Redesigning a nanobody against single-stranded DNA-binding protein 1

The surface this nanobody covers on single-stranded DNA-binding protein 1 is made mostly of beta strands, with some adjoining loops. It mixes aromatic and aliphatic side chains with polar and charged ones. All structures and binding effects described here are model predictions, and experiments might find otherwise.

The target sequence is: MINNVVLIGRLTKDVELRYTPSQVACAQFTLAVNRNFKNQDGQKEADFINCVIWRKSAENLSNWAKKGQLIAITGRIQTRNYENQQGQRVYVTEVVAESFQILEKRDNTANTSSLADSMPDYGPEPDLPF

The starting nanobody is: QVQLQESGGGLVQAGGSLRLSCTTSGFTSSSDIISWFRQAPGEEREFVGEIILYLNEIRYADSVKGRFTISRDNAKNTFYLQMNSLKTEDTAVYYCARSQRGPNDNYPFDIDPWGQGTQVTVSS

The predicted pose of the binder on its target:
């Protein structure tokens, strides 16, 4: 059945790699995707989309992308669950990224400013229900 | 809490086969990774193989590749380690273990829990 997602958004933090016991790379990350409309206070809001990427693409994303950077991903939705520290079953819907592309352009080498400083002011990132 | 119970260990001659079982006490999830480890006396635990449920993927240590096979039976909440062409070097206590992706990025694959282990002894 059809399951295809395309997102453009900004990384909410630097991407950290994790590895399975067999050394399969995995990176969980959150993408802030701006909505097309402003809220009642005249501010743009974002959706915070849970994403995961695996194997070489996870290593590449971790190496090449930084907090606040604009990226495009293509992938699919997959669900999972896990048991939290209180023994409760938590259900997660996330995007499995199959490819990514860094979209932000750099036209000089001034490295004293970071992309995080230019990131739009988002509301608090919602906690995962871990 | 999920609990893991290994079974199927025993004494076997070199070249023989054994099938280990790992039965989970609770519902396993697509976030789970089920891994097999082994520990020979005086040695640290050694990775043997794993099934990554989220990816539907099975991986093996080089030392057992081609001889060991991991499988599952969803109806029985059971994972199997089929061990063929056993060698004396395969003598160890075999453990199954669960890991799962944790919250955010803080602890992606910590093992919790380990099973109690089952002894495999391969005689020459």
């Amino acid at each position: 059945m059809i399951n295809n997602v395309v997102l453009i958004g900004r990384l909410t933090k630097d991407v950290e790699l994790r590895y399975t016991p067999s050394q399969v790379a995995c990176a969980q990350f959150t993408l802030a995707v701006n909505r097309n409309f402003k809220n009642q206070d005249g501010q743009k809001e974002a959706d915070f989309i849970n994403c995961v990427i695996w194997r070489k693409s996870a290593e590449n994303l971790s190496n090449w992308a930084k907090k606040g950077q604009l990226i495009a991903i293509t992938g699919r939705i997959q669900t999972r669950n896990y048991e939290n520290q209180q023994g409760q079953r938590v259900y997660v819907t996330e995007v499995v990224a199959e490819s990514f592309q860094i979209l932000e352009k750099r036209d000089n080498t001034a490295n004293t400013s970071s992309l995080a400083d230019s990131m739009p002011d988002y509301g608090p990132e919602p906690d995962l229900p871990f | 809490q999920v609990q893991l119970q290994e079974s199927g260990g025993g004494l076997v001659q070199a070249g023989g086969s054994l099938r280990l079982s790992c039965t989970t006490s609770g519902f396993t999830s697509s976030s789970d990774i089920i891994s097999w480890f082994r520990q020979a006396p005086g040695e640290e635990r050694e990775f043997v193989g794993e099934i990554i449920l989220y990816l539907n993927e099975i991986r093996y240590a080089d030392s057992v590749k081609g001889r060991f096979t991991i499988s599952r039976d969803n109806a029985k909440n059971t994972f199997y380690l089929q061990m063929n062409s056993l060698k004396t070097e395969d003598t160890a206590v075999y453990y199954c273990a669960r890991s799962q992706r944790g919250p955010n990025d803080n602890y992606p694959f910590d093992i919790d829990p380990w099973g109690q282990g089952t002894q495999v002894t391969v005689s020459s």

Residues are numbered sequentially along each chain, without an antibody numbering scheme. Every change is in the binder, whose three binding loops are CDR1, CDR2 and CDR3. Each candidate is built from and compared with the reference, the best design so far, which is initially the starting nanobody.

The first candidate carries D105I in CDR3, and predicted affinity decreases sharply. The aspartate forms a salt bridge with target K13 and a backbone hydrogen bond to target R18. Isoleucine loses both and keeps only the contact with target Q28. A hydrocarbon cannot replace the charge pair, and the loss of a backbone bond from binder Y54 to target Q78 suggests that the disturbance spreads.

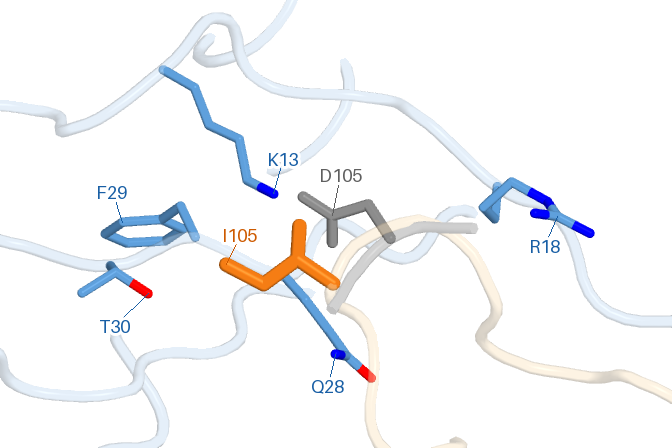
D105I near target K13, R18 and Q28, with the old side chain gray, the new one orange and target residues blue. Here and below, any dashes link polar atoms that lie close in one sampled model; the discussion ignores those that don't recur across predictions.

With E50W in CDR2 and R101Q in CDR3, the nanobody is far less likely to bind, by the model. In the reference, E50 hydrogen bonds to target T20 and S22, while R101 lies against target V52 and W54 and pairs with target E94. The candidate cannot be placed reliably. Tryptophan may be too bulky here, but either change could be responsible.

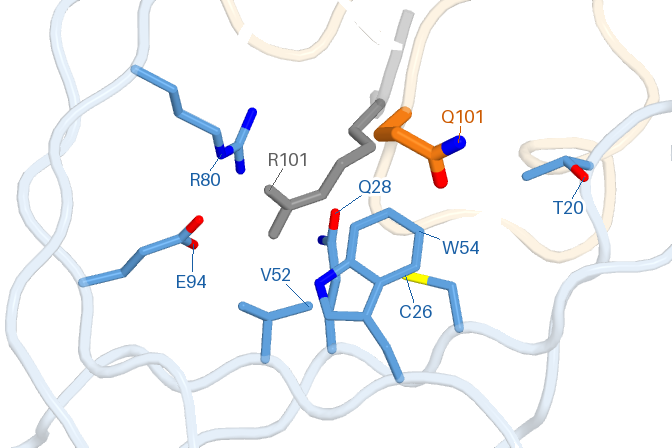
R101Q laid onto the earlier pose, beside target Q28, W54, R80 and E94.

S30N, in CDR1, comes out ahead in the prediction. Serine only grazes the target, whereas asparagine hydrogen bonds to the backbone of target T79 and rests against target R80. Its longer polar side chain seems to give the reach this strand requires, outweighing a lost bond from binder Q100 to target E83. This candidate becomes the reference.

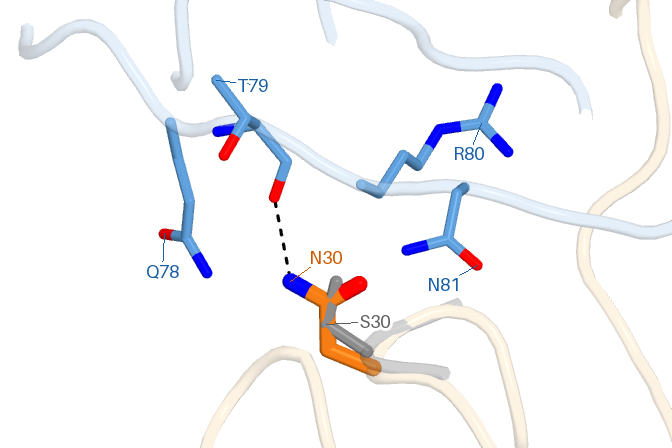
S30N beside target T79, R80 and N81.

Combining N30H, Y54S, R101Y and Y107L, across all three loops, greatly decreases predicted affinity. H30 gives up the bond to target T79. Binder Y54 normally nestles among target W54, Q78, R80 and V96 and hydrogen bonds to target E94, but serine hardly reaches that patch. Y101 keeps much of the arginine's packing and L107 adds a backbone bond to target R18, so the losses at 30 and 54 are the likelier causes.

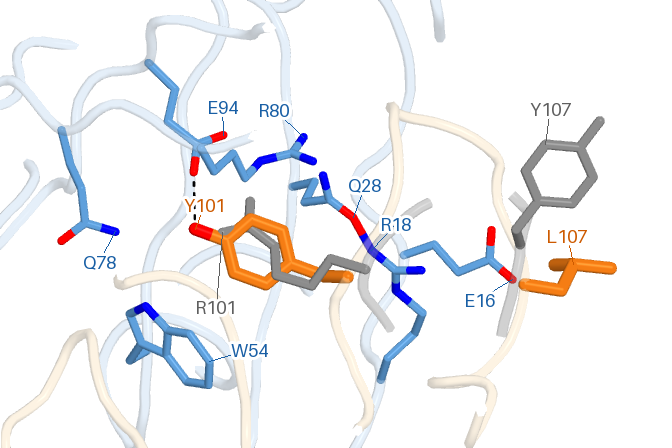
R101Y and Y107L with target R18, Q28, W54, R80 and E94.

Predicted affinity increases with E50S and R101F. Serine retains a hydrogen bond to target S22, though not to T20. Phenylalanine sacrifices the salt bridge to target E94 and packs against target C26, V52, W54 and R80. A neutral ring plausibly suits this partly hydrophobic patch and avoids placing a positive charge beside target R80. The two effects cannot be separated, and both changes enter the reference.

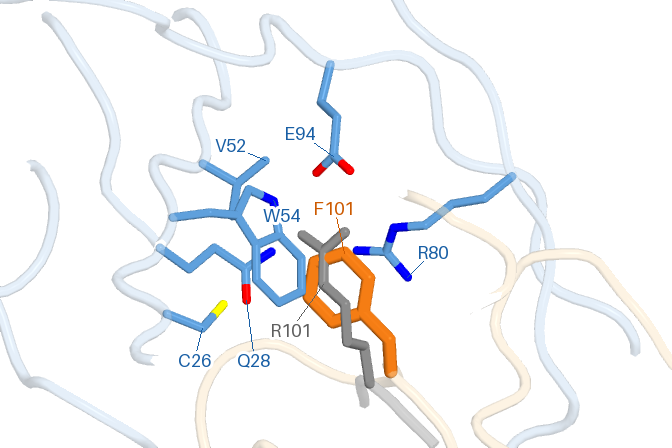
R101F among target C26, V52, W54 and R80.

I111L in CDR3 leaves predicted affinity essentially unchanged. Both side chains rest on target P21, which appears to accept either shape of an equally sized hydrocarbon. The reference keeps isoleucine.

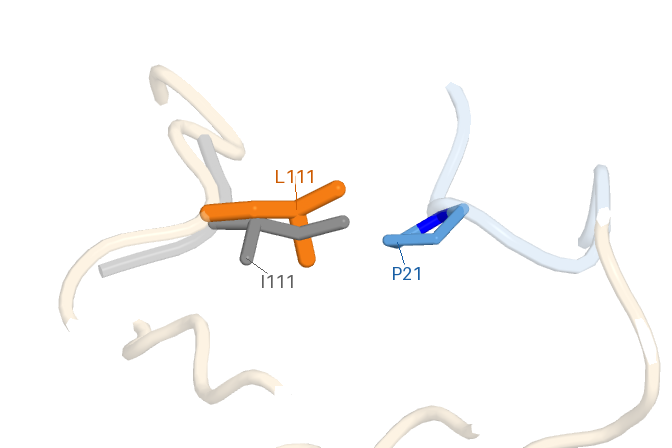
I111L next to target P21.

The candidate with I33V in CDR1 comes out behind in the prediction. Isoleucine packs against target T20, while valine, one carbon smaller, loses that contact and just brushes target P21. New contacts from binder F27 to target Y82 and E83 apparently do not make up for the gap.

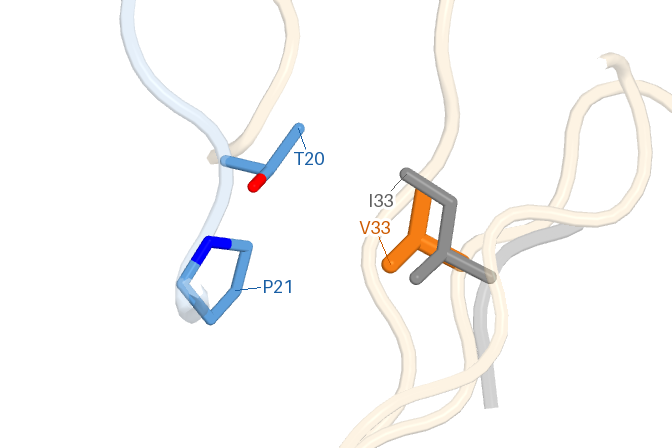
I33V beside target T20 and P21.

Together, S31D, S50E, G102P and F109Y make binding less likely, by the model. There are local gains: D31 pairs with target R80, E50 regains its bond to target T20, and P102 settles against target V52 and W54. However, binder F109 had covered target R18, Y19, T20, C26 and W54, and the tyrosine makes no lasting contact. Binder F101 also loses target V52. A rearranged CDR3 probably costs more than the new interactions return.

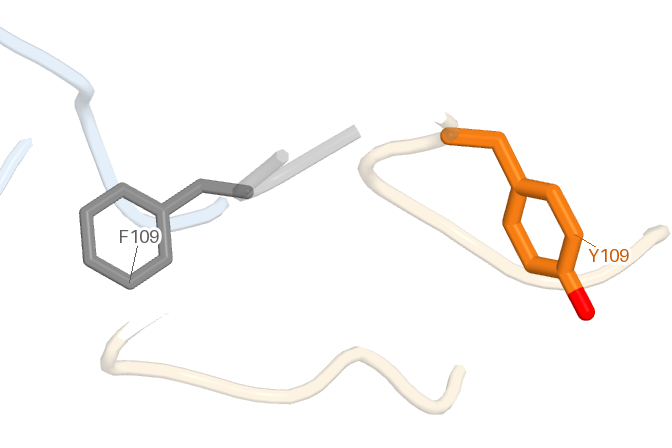
F109Y with the old binder laid onto the new pose and no target residues drawn.

E57D, G102P, N104D and F109Y put the next candidate far behind in the prediction. D57 preserves the salt bridge to target R55, D104 makes a backbone bond to target R18, and P102 has little contact. Y109 touches target Y19, T20 and P21 but leaves R18, C26 and W54. Binder F47, S50 and R59 also lose contacts with the target's P21 and S22 loop, suggesting a wider shift that cannot be assigned to one change.

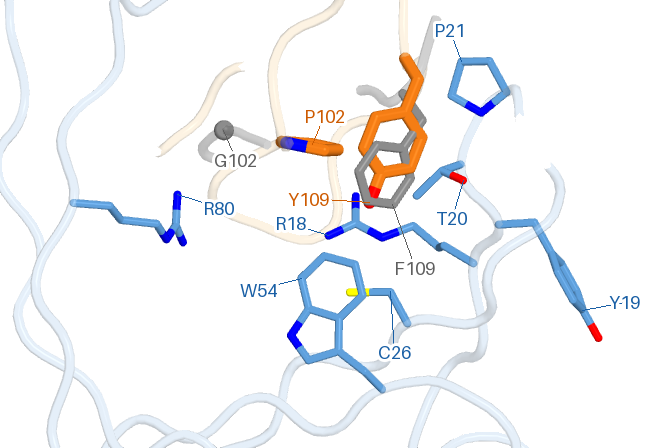
F109Y and G102P with target R18, Y19, T20, P21 and W54.

The CDR3 pair S99I and D110S brings a large decrease in predicted affinity. Isoleucine turns a glancing contact with target P21 into packing, while position 110 has no stable target contact in either form. Binder F47 loses its own hold on that proline, and binder R59 leaves target S22. The isoleucine may displace its neighbours, or the aspartate may help shape the loop.

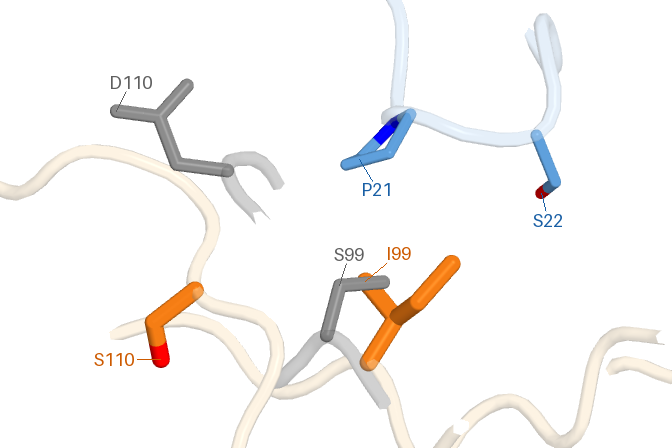
S99I and D110S near target P21 and S22.

A candidate bearing Y54M and S99D is much less likely to bind, by the model. No dependable bound arrangement emerges, so only the old contacts offer clues. Methionine lacks the ring that lies against target W54 and R80 and the hydroxyl suited to target E94. Aspartate, meanwhile, would put a charge near the nonpolar target P21. Either could be costly.

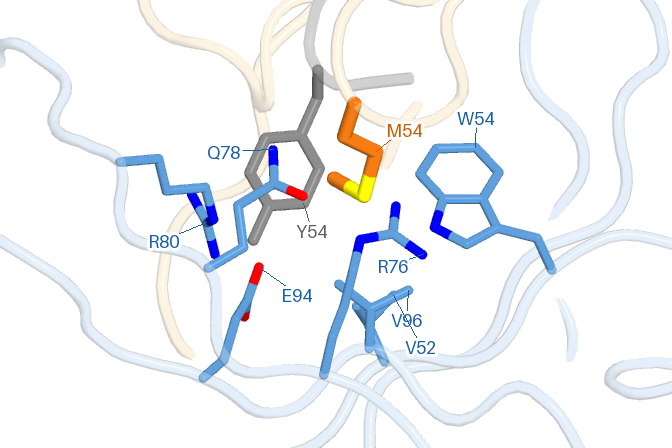
Y54M with target W54, Q78, R80, E94 and V96.

Predicted affinity decreases with F27L, S31G, F101L and Y107N. Position 27 has little contact to lose, and L101 still sits against target W54 and R80. Glycine, however, drops the serine's hydrogen bond to the backbone of target N81, and N107 loses the tyrosine's packing against target R18 and Q28. These losses offer a plausible explanation, though neither is tested alone.

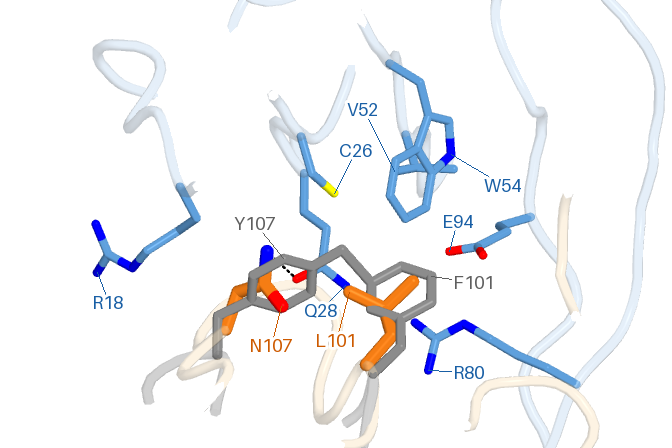
F101L and Y107N near target R18, Q28, W54 and R80.

S31Q alone falls far behind in the prediction. The longer side chain bonds to the backbone of target T79 instead of N81 and leans on target R80. These are the very contacts that binder N30 had made and now loses. Glutamine thus seems to take over its neighbour's place while leaving its own empty.

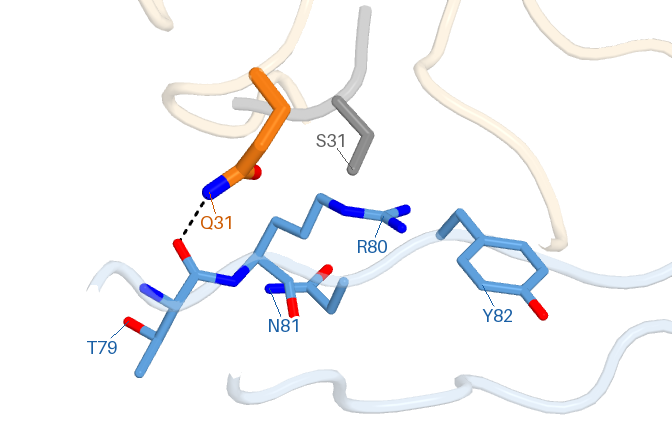
S31Q beside target T79, R80 and N81.

With I33M, I52R, P103K and F109I, binding becomes far less likely, by the model. In the reference, I33 and I52 both meet target T20, P103 meets target Y82, and F109 covers target R18 through T20. The candidate's placement is too uncertain to describe new contacts. Reshaping so much nonpolar surface while adding positive charges probably spoils the fit.

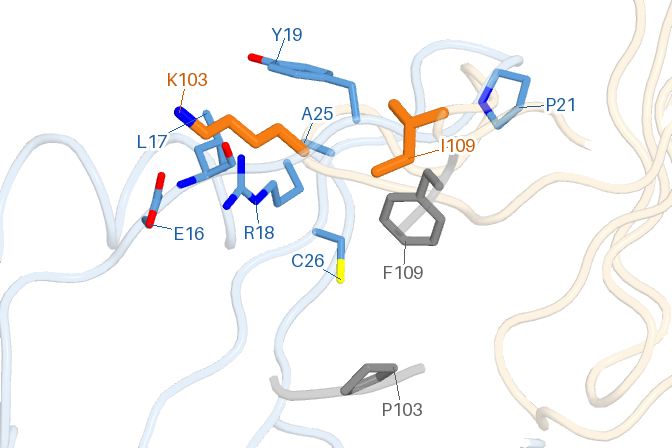
F109I and P103K laid onto the earlier pose, near target R18, Y19, P21 and C26.

S29R in CDR1 decreases predicted affinity. Serine hydrogen bonds to the backbone of target N81. Arginine still bonds to that residue, but no longer to its backbone, and extends alongside target R89. Repulsion between the two arginines may add to the cost of the lost backbone bond.

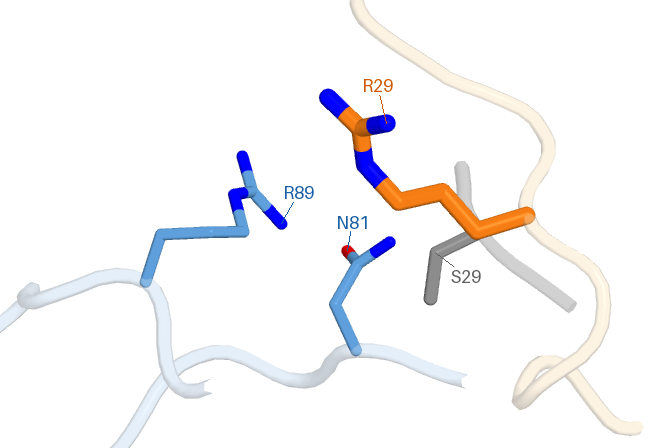
S29R with target N81 and R89.

F101L by itself comes out about level in the prediction. Leucine keeps the packing against target W54 and R80 and the backbone bond to the latter, trading target C26 and V52 for Q28. An aromatic ring therefore seems dispensable here, and the earlier setback involving F101L probably arises from its companion changes. The reference retains phenylalanine.

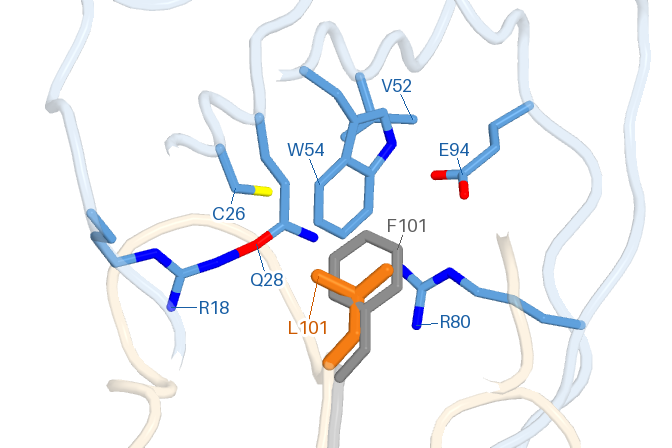
F101L among target C26, Q28, V52, W54 and R80.

The combination of S31D, Q100K, N106D and F109Y decreases predicted affinity steeply. In the reference, S31 bonds to target N81, Q100 engages target Y82 and E83, and F109 covers the patch around target Y19, while N106 has no regular partner. The model finds no trustworthy placement for the candidate, so contacts cannot identify the cause.

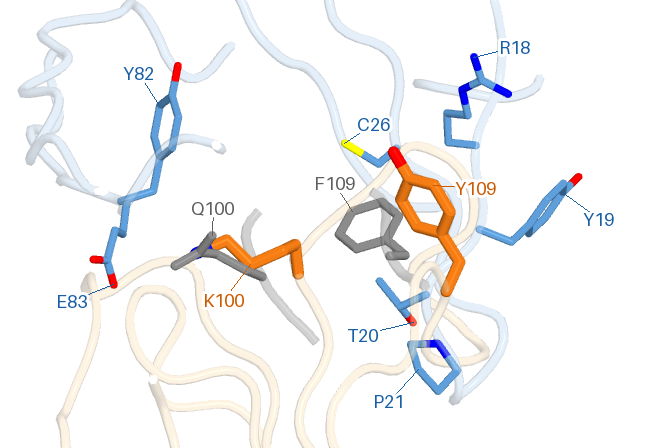
F109Y and Q100K laid onto the earlier pose, with target Y19, T20, Y82 and E83.

E57D, N104G, P108G and I111L together come out ahead in the prediction. D57 keeps the salt bridge with target R55, and L111 stays against target P21. G104 has less contact with target Q28 than the asparagine had, and G108 merely skims target R18. These contacts do not explain the gain. Since I111L alone is neutral, the shorter acid or a glycine-assisted adjustment of CDR3 may be responsible. All four changes are carried forward.

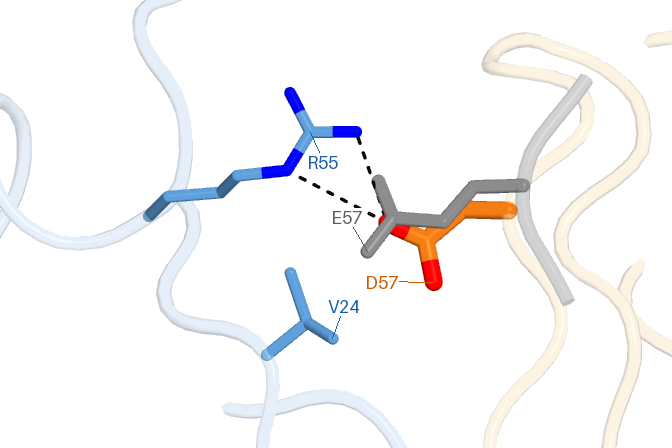
E57D near target V24 and R55.

This candidate is the best overall, with predicted affinity far above that of the start and a confidently modelled interface. It carries S30N, E50S, E57D, R101F, N104G, P108G and I111L.

Its sequence is: QVQLQESGGGLVQAGGSLRLSCTTSGFTSNSDIISWFRQAPGEEREFVGSIILYLNDIRYADSVKGRFTISRDNAKNTFYLQMNSLKTEDTAVYYCARSQFGPGDNYGFDLDPWGQGTQVTVSS

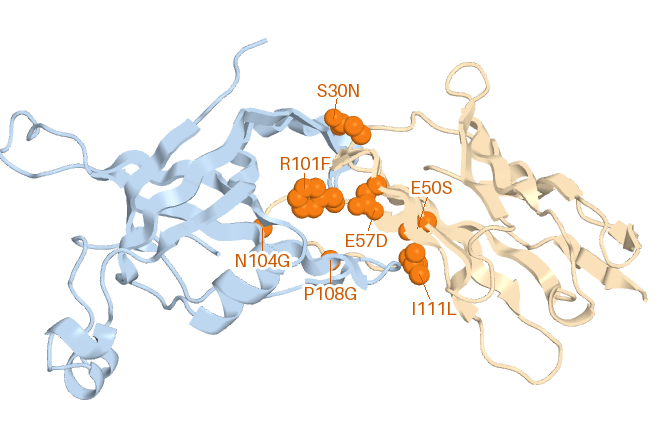
The whole final complex, with the target pale blue, the binder pale orange and side chains that differ from the start as orange spheres.

The predictions favor a binder that covers the patch around target W54 and R80 with tyrosine at 54 and a neutral, hydrophobic side chain at 101, either phenylalanine or leucine. Along target R18 through P21, they favor phenylalanine at binder 109, isoleucines at 33 and 52, the framework's F47, and leucine or isoleucine at 111. Support for positions 52, 54 and 109 comes from contacts and combined changes, and for F47 from contacts alone, so those preferences are less certain.

Around this packing, the model favors short polar side chains, binder S29, N30 and S31, that hydrogen bond to the target backbone at T79 and N81. It also favors an acid at binder 57 facing target R55, and accepts serine at 50 beside target S22 and glycines at 104 and 108. It disfavors long side chains at 29 and 31, a shorter one at 33, and isoleucine at 105, and every combination containing F109Y falls behind. Positive charges beside the target's arginines deserve caution, as does any new contact that displaces an existing one.